The target is an XRE family transcriptional regulator, or possibly one domain of it, and the binder is a nanobody of 125 residues.

Target sequence: MDKDLAHRNILSRFYQALDDLIAKKIIRGVNTYCRLYGIDRRNLTKQREDLSRSIFDVSWLVPLVSVYNISATWLLTGTGEMYT

Starting nanobody: QVQLVESGGGVVQPGRSLRLSCAASGSTSSIGFMGWYRQAPGKQRELVASILVLVGSTNYADSVKGRFTISRDNSKNTMYLQMNSLKPEDTAVYYCYALLRGGPTYDDDGGGAYWGQGTQVTVSS

Folding the sequences together gives this model.
């Protein structure tokens, strides 16, 4: 498995899910996610600008699954539906 | 619908402790996130401690790390905030806050969530 590709694909799906939650008005914006879940907004923005960076913290994924019903399988593999 | 009721506030001297409780009722099995906000006079509400209900992960504001501990008793649908080494800067109305899984979060100041009515904590000598 290409570890760099898997890393970038998981992050791409993270940002896709976050954008979808915002588009559906489930979350007002990126700042809401960062403030609620203890994420440095600057780091989240930097990681988005270059998905190959290693600023990402795996804990950023957890609220998508535990609060927003995003599929862990979809986040990690891209298979199945985005929402559970 | 979820209802949140806070208790445990009061007036204490600096360096003392208080324990806040937030009892949740209604559709409590749908709660995915709980936390404590506080609002001092003339300031915006700030999130001081939170817990991801399904996984138990916690987060704290820098100003309270090492002094405050959030916990939850799932069997009683009650969240707690143990506040140790209290400082005058901790004086505020403390609000319990909850998000339902999959429910909207309308704005950065806690829109789209369930709020308690608040409990006053006053730290003064």
């Amino acid at each position: 498995m290409d570890k760099d590709l898997a890393h970038r694909n998981i992050l791409s799906r993270f940002y896709q899910a976050l954008d979808d939650l915002i588009a559906k008005k489930i979350i007002r914006g990126v700042n809401t996610y960062c403030r609620l879940y203890g994420i440095d907004r600057r780091n989240l923005t930097k990681q988005r600008e270059d998905l190959s960076r290693s600023i990402f913290d795996v804990s950023w994924l957890v609220p998508l699954v535990s609060v927003y019903n995003i599929s862990a399988t979809w986040l990690l593999t891209g298979t199945g539906e985005m929402y559970t | 619908q979820v209802q949140l009721v806070e208790s445990g506030g009061g007036v204490v001297q600096p360096g003392r402790s208080l324990r806040l409780s937030c009892a949740a009722s209604g559709s409590t099995s749908s709660i995915g996130f709980m936390g404590w906000y506080r609002q001092a006079p003339g300031k915006q509400r700030e999130l001081v401690a939170s817990i991801l209900v399904l996984v138990g992960s916690t987060n704290y504001a820098d100003s309270v790390k090492g002094r405050f501990t959030i916990s939850r008793d799932n069997s009683k649908n009650t969240m707690y905030l143990q506040m140790n080494s209290l400082k005058p800067e901790d004086t505020a109305v403390y609000y319990c806050y909850a998000l339902l899984r999959g429910g909207p979060t309308y704005d950065d100041d806690g829109g789209g969530a369930y709020w308690g009515q608040g409990t006053q904590v006053t730290v003064s000598s």

The site is largely helical. Target I26, I27, L36, Y37, V62, P63, V67 and Y68 offer nonpolar surface, alongside polar residues such as K25, T32, S66 and N69. Numbering is sequential along each chain, with no antibody scheme. Every structure, and every gain, loss or tie, is a computational estimate rather than a measurement.

At the start, binder F33 in CDR1 rests on target L36 and Y37, and framework L47 also meets L36. In CDR2, L52 lies against target Y37, V62 and P63, and L54 against S66. In CDR3, R101 hydrogen-bonds to target S66 and N69, while G102 and T105 pair backbone to backbone with target V67 and I26, respectively.

L54H/N59H/L100Q: a far worse binder, by prediction. Binder H59 settles against target G38, but H54 loses target S66 and Q100 gives up a faint contact with target V67. Replacing two leucines with polar side chains may cost more than the new contact returns.

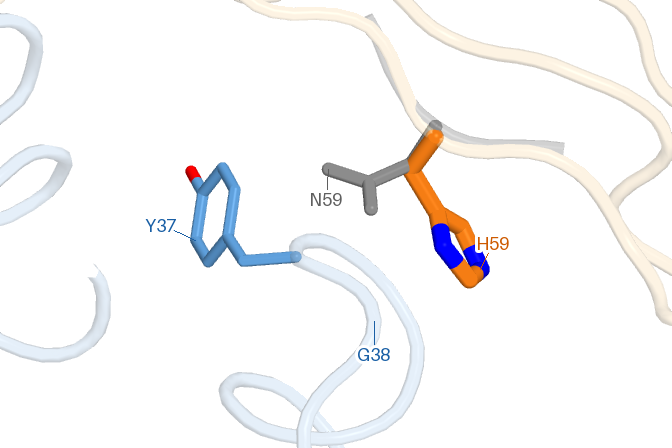
N59H beside target Y37 and G38, with the old side chain gray, the new one orange and target residues blue. In every panel, a dashed line is a polar contact in that particular model; the description keeps to bonds found in a majority of the models.

With F33I/S50R/P104F applied, predicted binding is sharply reduced, and no reliable pose emerges. Isoleucine removes the ring covering target L36 and Y37, while arginine and phenylalanine add bulk where the binder only grazed target L36, K25 and I26. Either lost packing or crowding could be responsible.

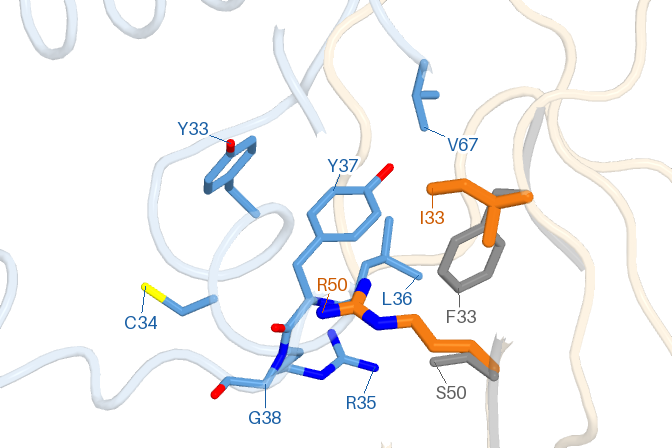
F33I and S50R laid onto the earlier pose, near target Y33 through G38 and V67.

All told, the L52I/P104R/Y106F variant is predicted to bind more strongly, and it becomes the running best. Binder I52 keeps target Y37 and P63 and trades V62 for V67. Glancing contacts firm up, with R104 against target K25 and I26, and F106 against target K25, I27 and R28. Binder F33 also reaches target V67, and L99 reaches target Y68. Broader nonpolar packing plausibly explains the gain, though no single substitution can be credited.

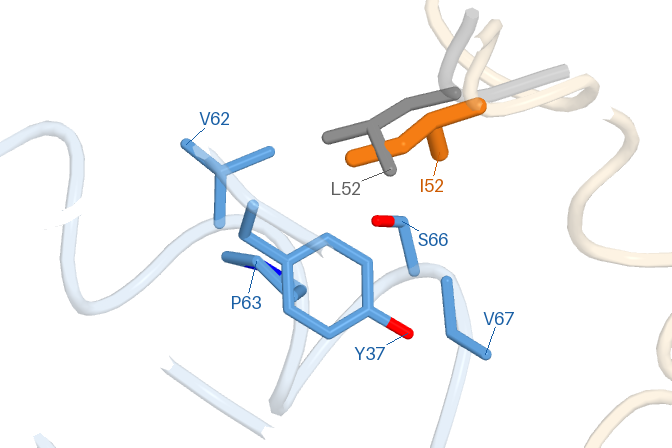
L52I among target Y37, V62, P63, S66 and V67.

In a word, the prediction for F33L/R104W/T105W is worse. The smaller L33 loses target V67, and both tryptophans merely skim the target. Position 105 gives up its hydrogen bonds to target I26 and its packing on L36 and Y68, suggesting that an indole is too large here. New contacts from binder S50 and N59 to target L36 and Y37 do not compensate.

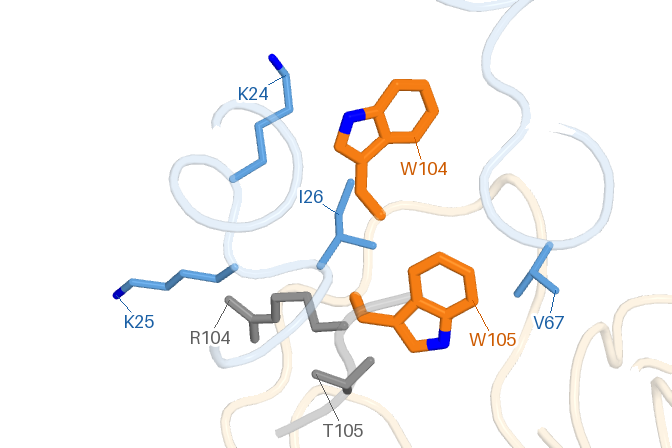
T105W and R104W near target K24, K25, I26 and V67, with the old binder laid onto the new pose.

T105V/F106Y: essentially no change in predicted binding, so the running best stands. Valine lacks threonine's hydroxyl and drops one hydrogen bond to target I26, but keeps the backbone pairing and adds packing on target I27 and T32. Binder Y106 holds target R28 while losing K25 and I27. The effects may cancel, or both may be small.

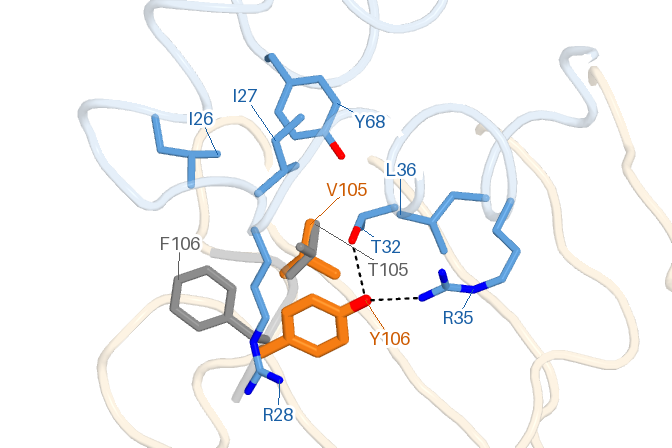
T105V and F106Y with target I26, I27, R28, T32, L36 and Y68.

With N59L/R104D/T105W applied, binding is expected to fall steeply, and the nanobody cannot be placed with confidence. Aspartate lacks the long aliphatic stem that arginine can lay on target K25 and I26, and tryptophan again replaces a small residue bonded to I26. Binder N59 had only marginal contacts to lose.

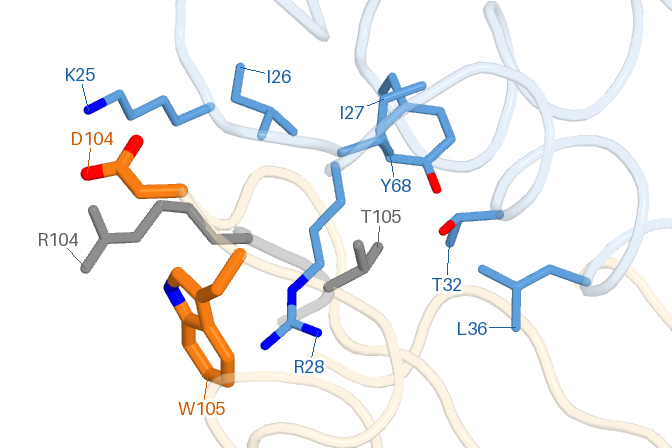
T105W and R104D beside target K25, I26, I27, L36 and Y68.

All told, the N59D/L99K/G102I variant is predicted to bind far more weakly, with no dependable pose. Lysine brings a charge to the leucine's place on target Y68, and aspartate adds another at the interface edge. Isoleucine may obstruct the close approach that lets binder G102 pair with target V67.

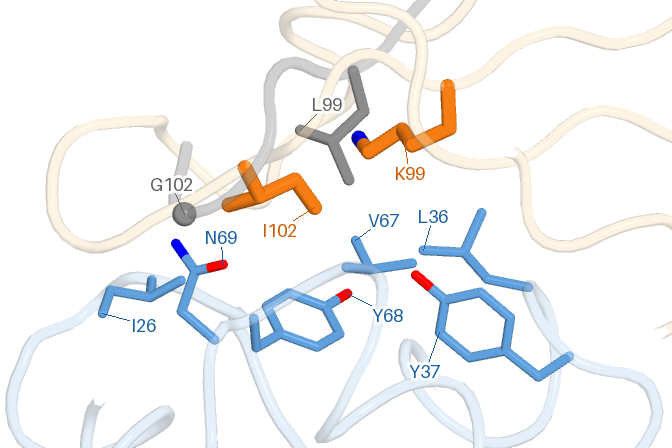
G102I and L99K near target I26, L36, Y37, V67, Y68 and N69.

The short verdict on V55T/F106P is much worse, as computed. Proline loses the phenyl ring's contacts with target K25, I27 and R28, and its constrained backbone may reshape CDR3. Binder T55 remains peripheral, near target V62, and an added contact between T105 and target I27 is not enough.

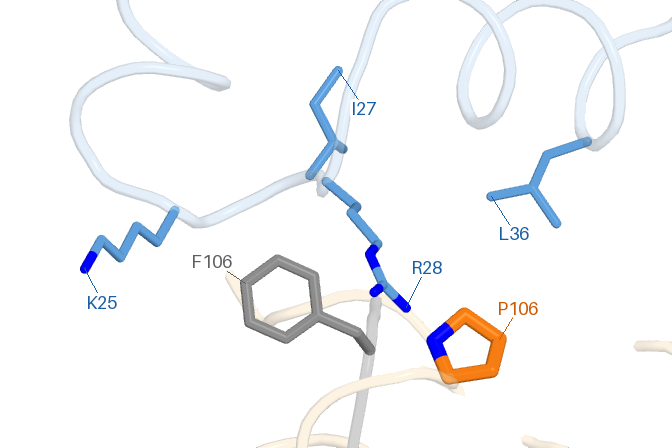
F106P with target K25, I27, R28 and L36.

I52V/R101I/F106E: a much poorer predicted binder, with no trustworthy pose. Valine shortens the side chain lying on target Y37, P63 and V67. Isoleucine cannot supply arginine's side-chain hydrogen bonds to target S66 and N69. Glutamate might seem suited to target K25 and R28, but it sacrifices a ring that packed against them.

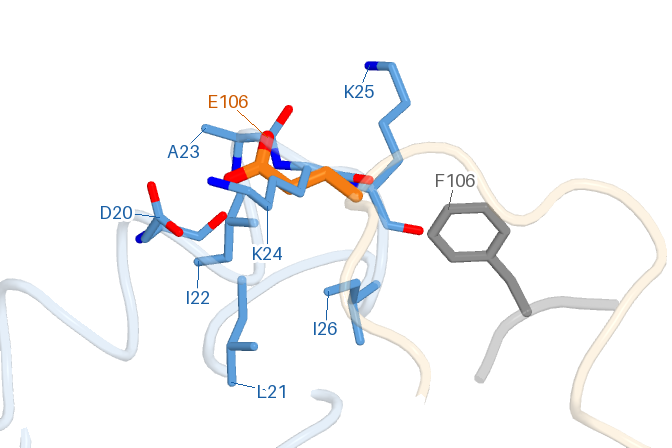
F106E laid onto the earlier pose, with target D20 through I26.

With F33W/T105V/A113S applied, predicted binding is enhanced, and all three substitutions enter the running best. Binder W33 meets the same target L36, Y37 and V67, perhaps covering them more fully with its larger ring. V105 retains the backbone bond to target I26 and the packing on L36 and Y68. Position 113 has no lasting target contact before or after, and binder F106 slips off target I27. Tryptophan is a plausible source of the gain, but it is not tested alone.

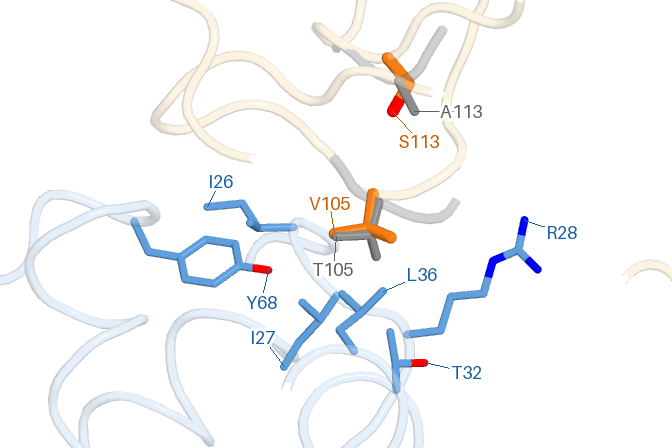
T105V and A113S, with target I26, I27, R28, T32, L36 and Y68.

All told, the L100M/F106Y variant is computed to bind more strongly, and both substitutions are carried forward. Position 100 makes no stable contact with either side chain, and both rings at 106 only brush target L36. The contacts do not explain this gain.

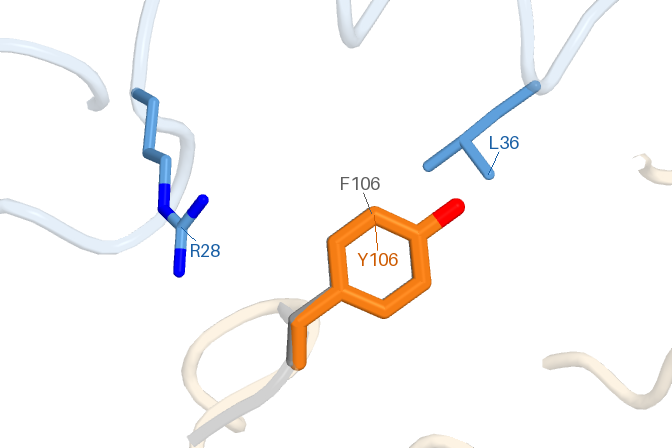
F106Y near target R28 and L36.

Summed up briefly, the prediction for I52F/R104I/V105L is far worse, and the pose is uncertain. Phenylalanine may crowd target Y37, P63 and V67, while leucine may overfill valine's place among target I27, L36 and Y68. The arginine resting on target I26 is also gone.

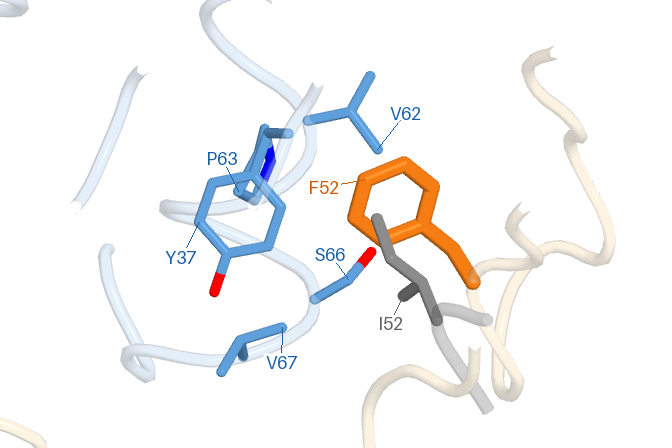
I52F among target Y37, V62, P63, S66 and V67.

I52T/L99Y/R101P: a far weaker binder in the model, again without a settled pose. Threonine puts a hydroxyl into the nonpolar contact with target Y37, P63 and V67, and tyrosine adds bulk against target Y68. Binder R101 only grazes the target in the running best, but proline could distort the backbone next to G102.

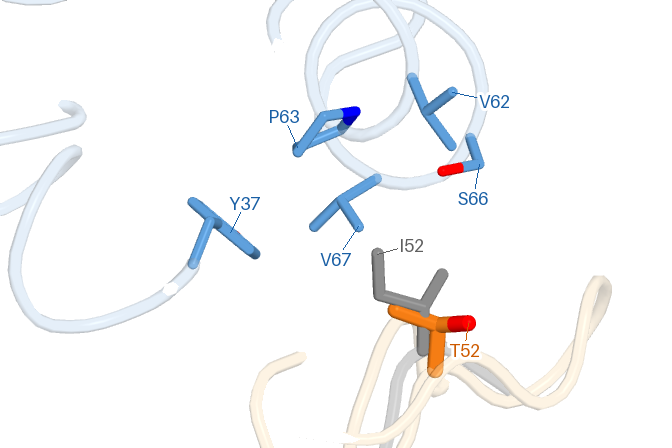
I52T laid onto the earlier pose, beside target Y37, V62, P63, S66 and V67.

With I52L/R104P applied, restoring two starting residues, modelled binding is greatly reduced. Binder P104 still meets target I26, but L52 no longer reaches target V67. Binder W33, L47 and L99 also lose their packing on target V67, L36 and Y68, respectively. New hydrogen bonds from W33 and N59 to the backbone of target L36 and Y37 appear to be a poor exchange.

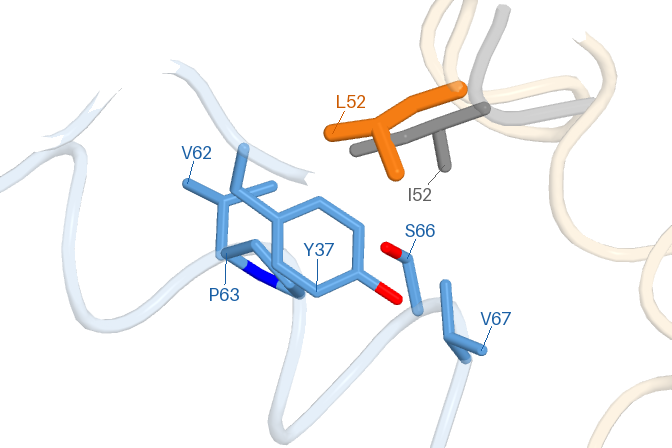
I52L with target Y37, V62, P63, S66 and V67.

All told, the G32T/S50R/N59T variant is expected to bind much more weakly. Binder T32 gains packing on target V67, R50 bonds to the backbone of target L36 and leans on Y37, and T59 stays marginal. However, W33 swaps its packing on target Y37 for a hydrogen bond, I52 loses target P63, and L99 loses target Y68. The added bulk seems to displace more valuable contacts.

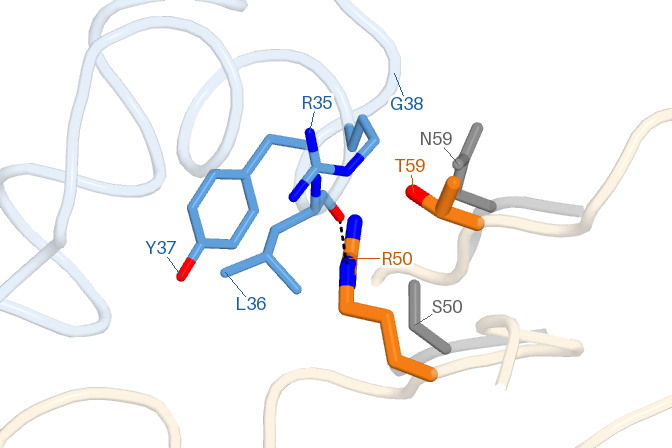
N59T and S50R beside target R35, L36, Y37 and G38.

The computed verdict on L99G/Y106F is far worse. Binder F106 regains target K25, I27 and R28, and R101 and R104 pick up contacts too. Yet glycine leaves no side chain for target Y68, and W33 loses target V67, which suggests that this patch outweighs the gains.

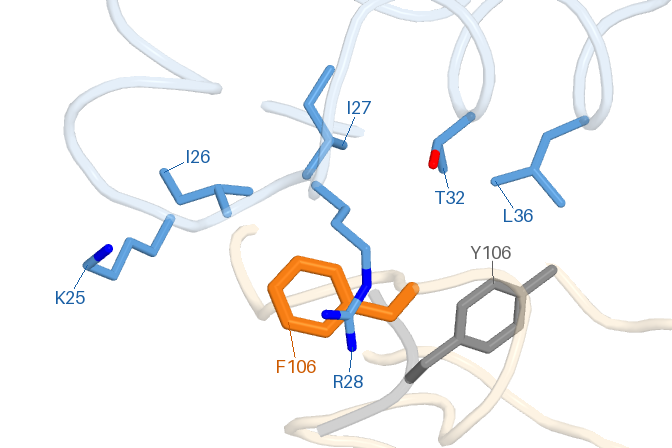
Y106F near target K25, I26, I27, R28, T32 and L36.

L54G/N59H/L99V: a much worse predicted binder. G54 loses target S66, the shorter V99 scarcely reaches target Y68, and binder V105 loses Y68 as well. Binder H59 again rests on target G38, apparently too little to offset the two shortened side chains.

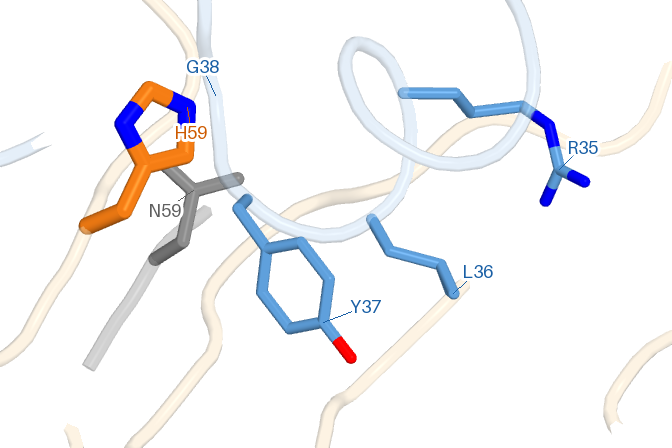
N59H beside target R35, L36, Y37 and G38.

With G102L/G103R applied, predicted binding drops sharply and no convincing pose remains. In the running best, G102 pairs with the backbone of target V67 and G103 passes close to target I26 and Y68. Side chains here probably clash or disfavor a turn that glycine permits.

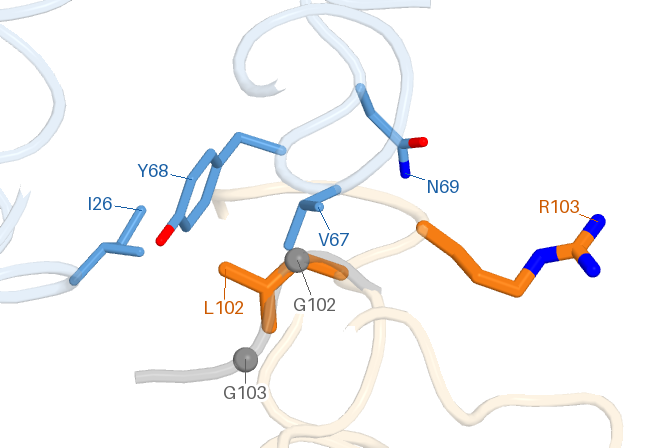
G102L and G103R with target I26, V67, Y68 and N69.

The best design overall carries F33W/L52I/L100M/P104R/T105V/A113S, with position 106 back at its original tyrosine. It is predicted to bind far better than the start, through a confidently modelled interface.

Final nanobody: QVQLVESGGGVVQPGRSLRLSCAASGSTSSIGWMGWYRQAPGKQRELVASIIVLVGSTNYADSVKGRFTISRDNSKNTMYLQMNSLKPEDTAVYYCYALMRGGRVYDDDGGGSYWGQGTQVTVSS

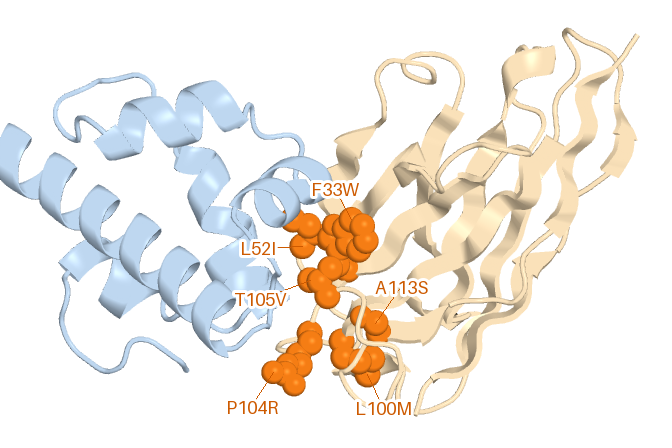
The final complex, with the target pale blue, the binder pale orange and side chains that differ from the start as orange spheres.

The predictions favor closely fitted nonpolar cover of target L36, Y37, V67 and Y68, although each preference is inferred from grouped substitutions. On the binder, that means a large aromatic at 33, isoleucine at 52, and leucines at 47, 54 and 99 facing target L36, S66 and Y68. CDR3 does best with glycines at 102 and 103, arginine at 104, and a small branched valine or threonine at 105, preserving the backbone bonds to target V67 and I26. Either tyrosine or phenylalanine can serve at 106. The predictions disfavor arginine at 50, bulk at 102, 103 or 105, replacing the leucines at 54 or 99, and new hydrogen bonds or edge contacts gained at the expense of packing on target V67 and Y68.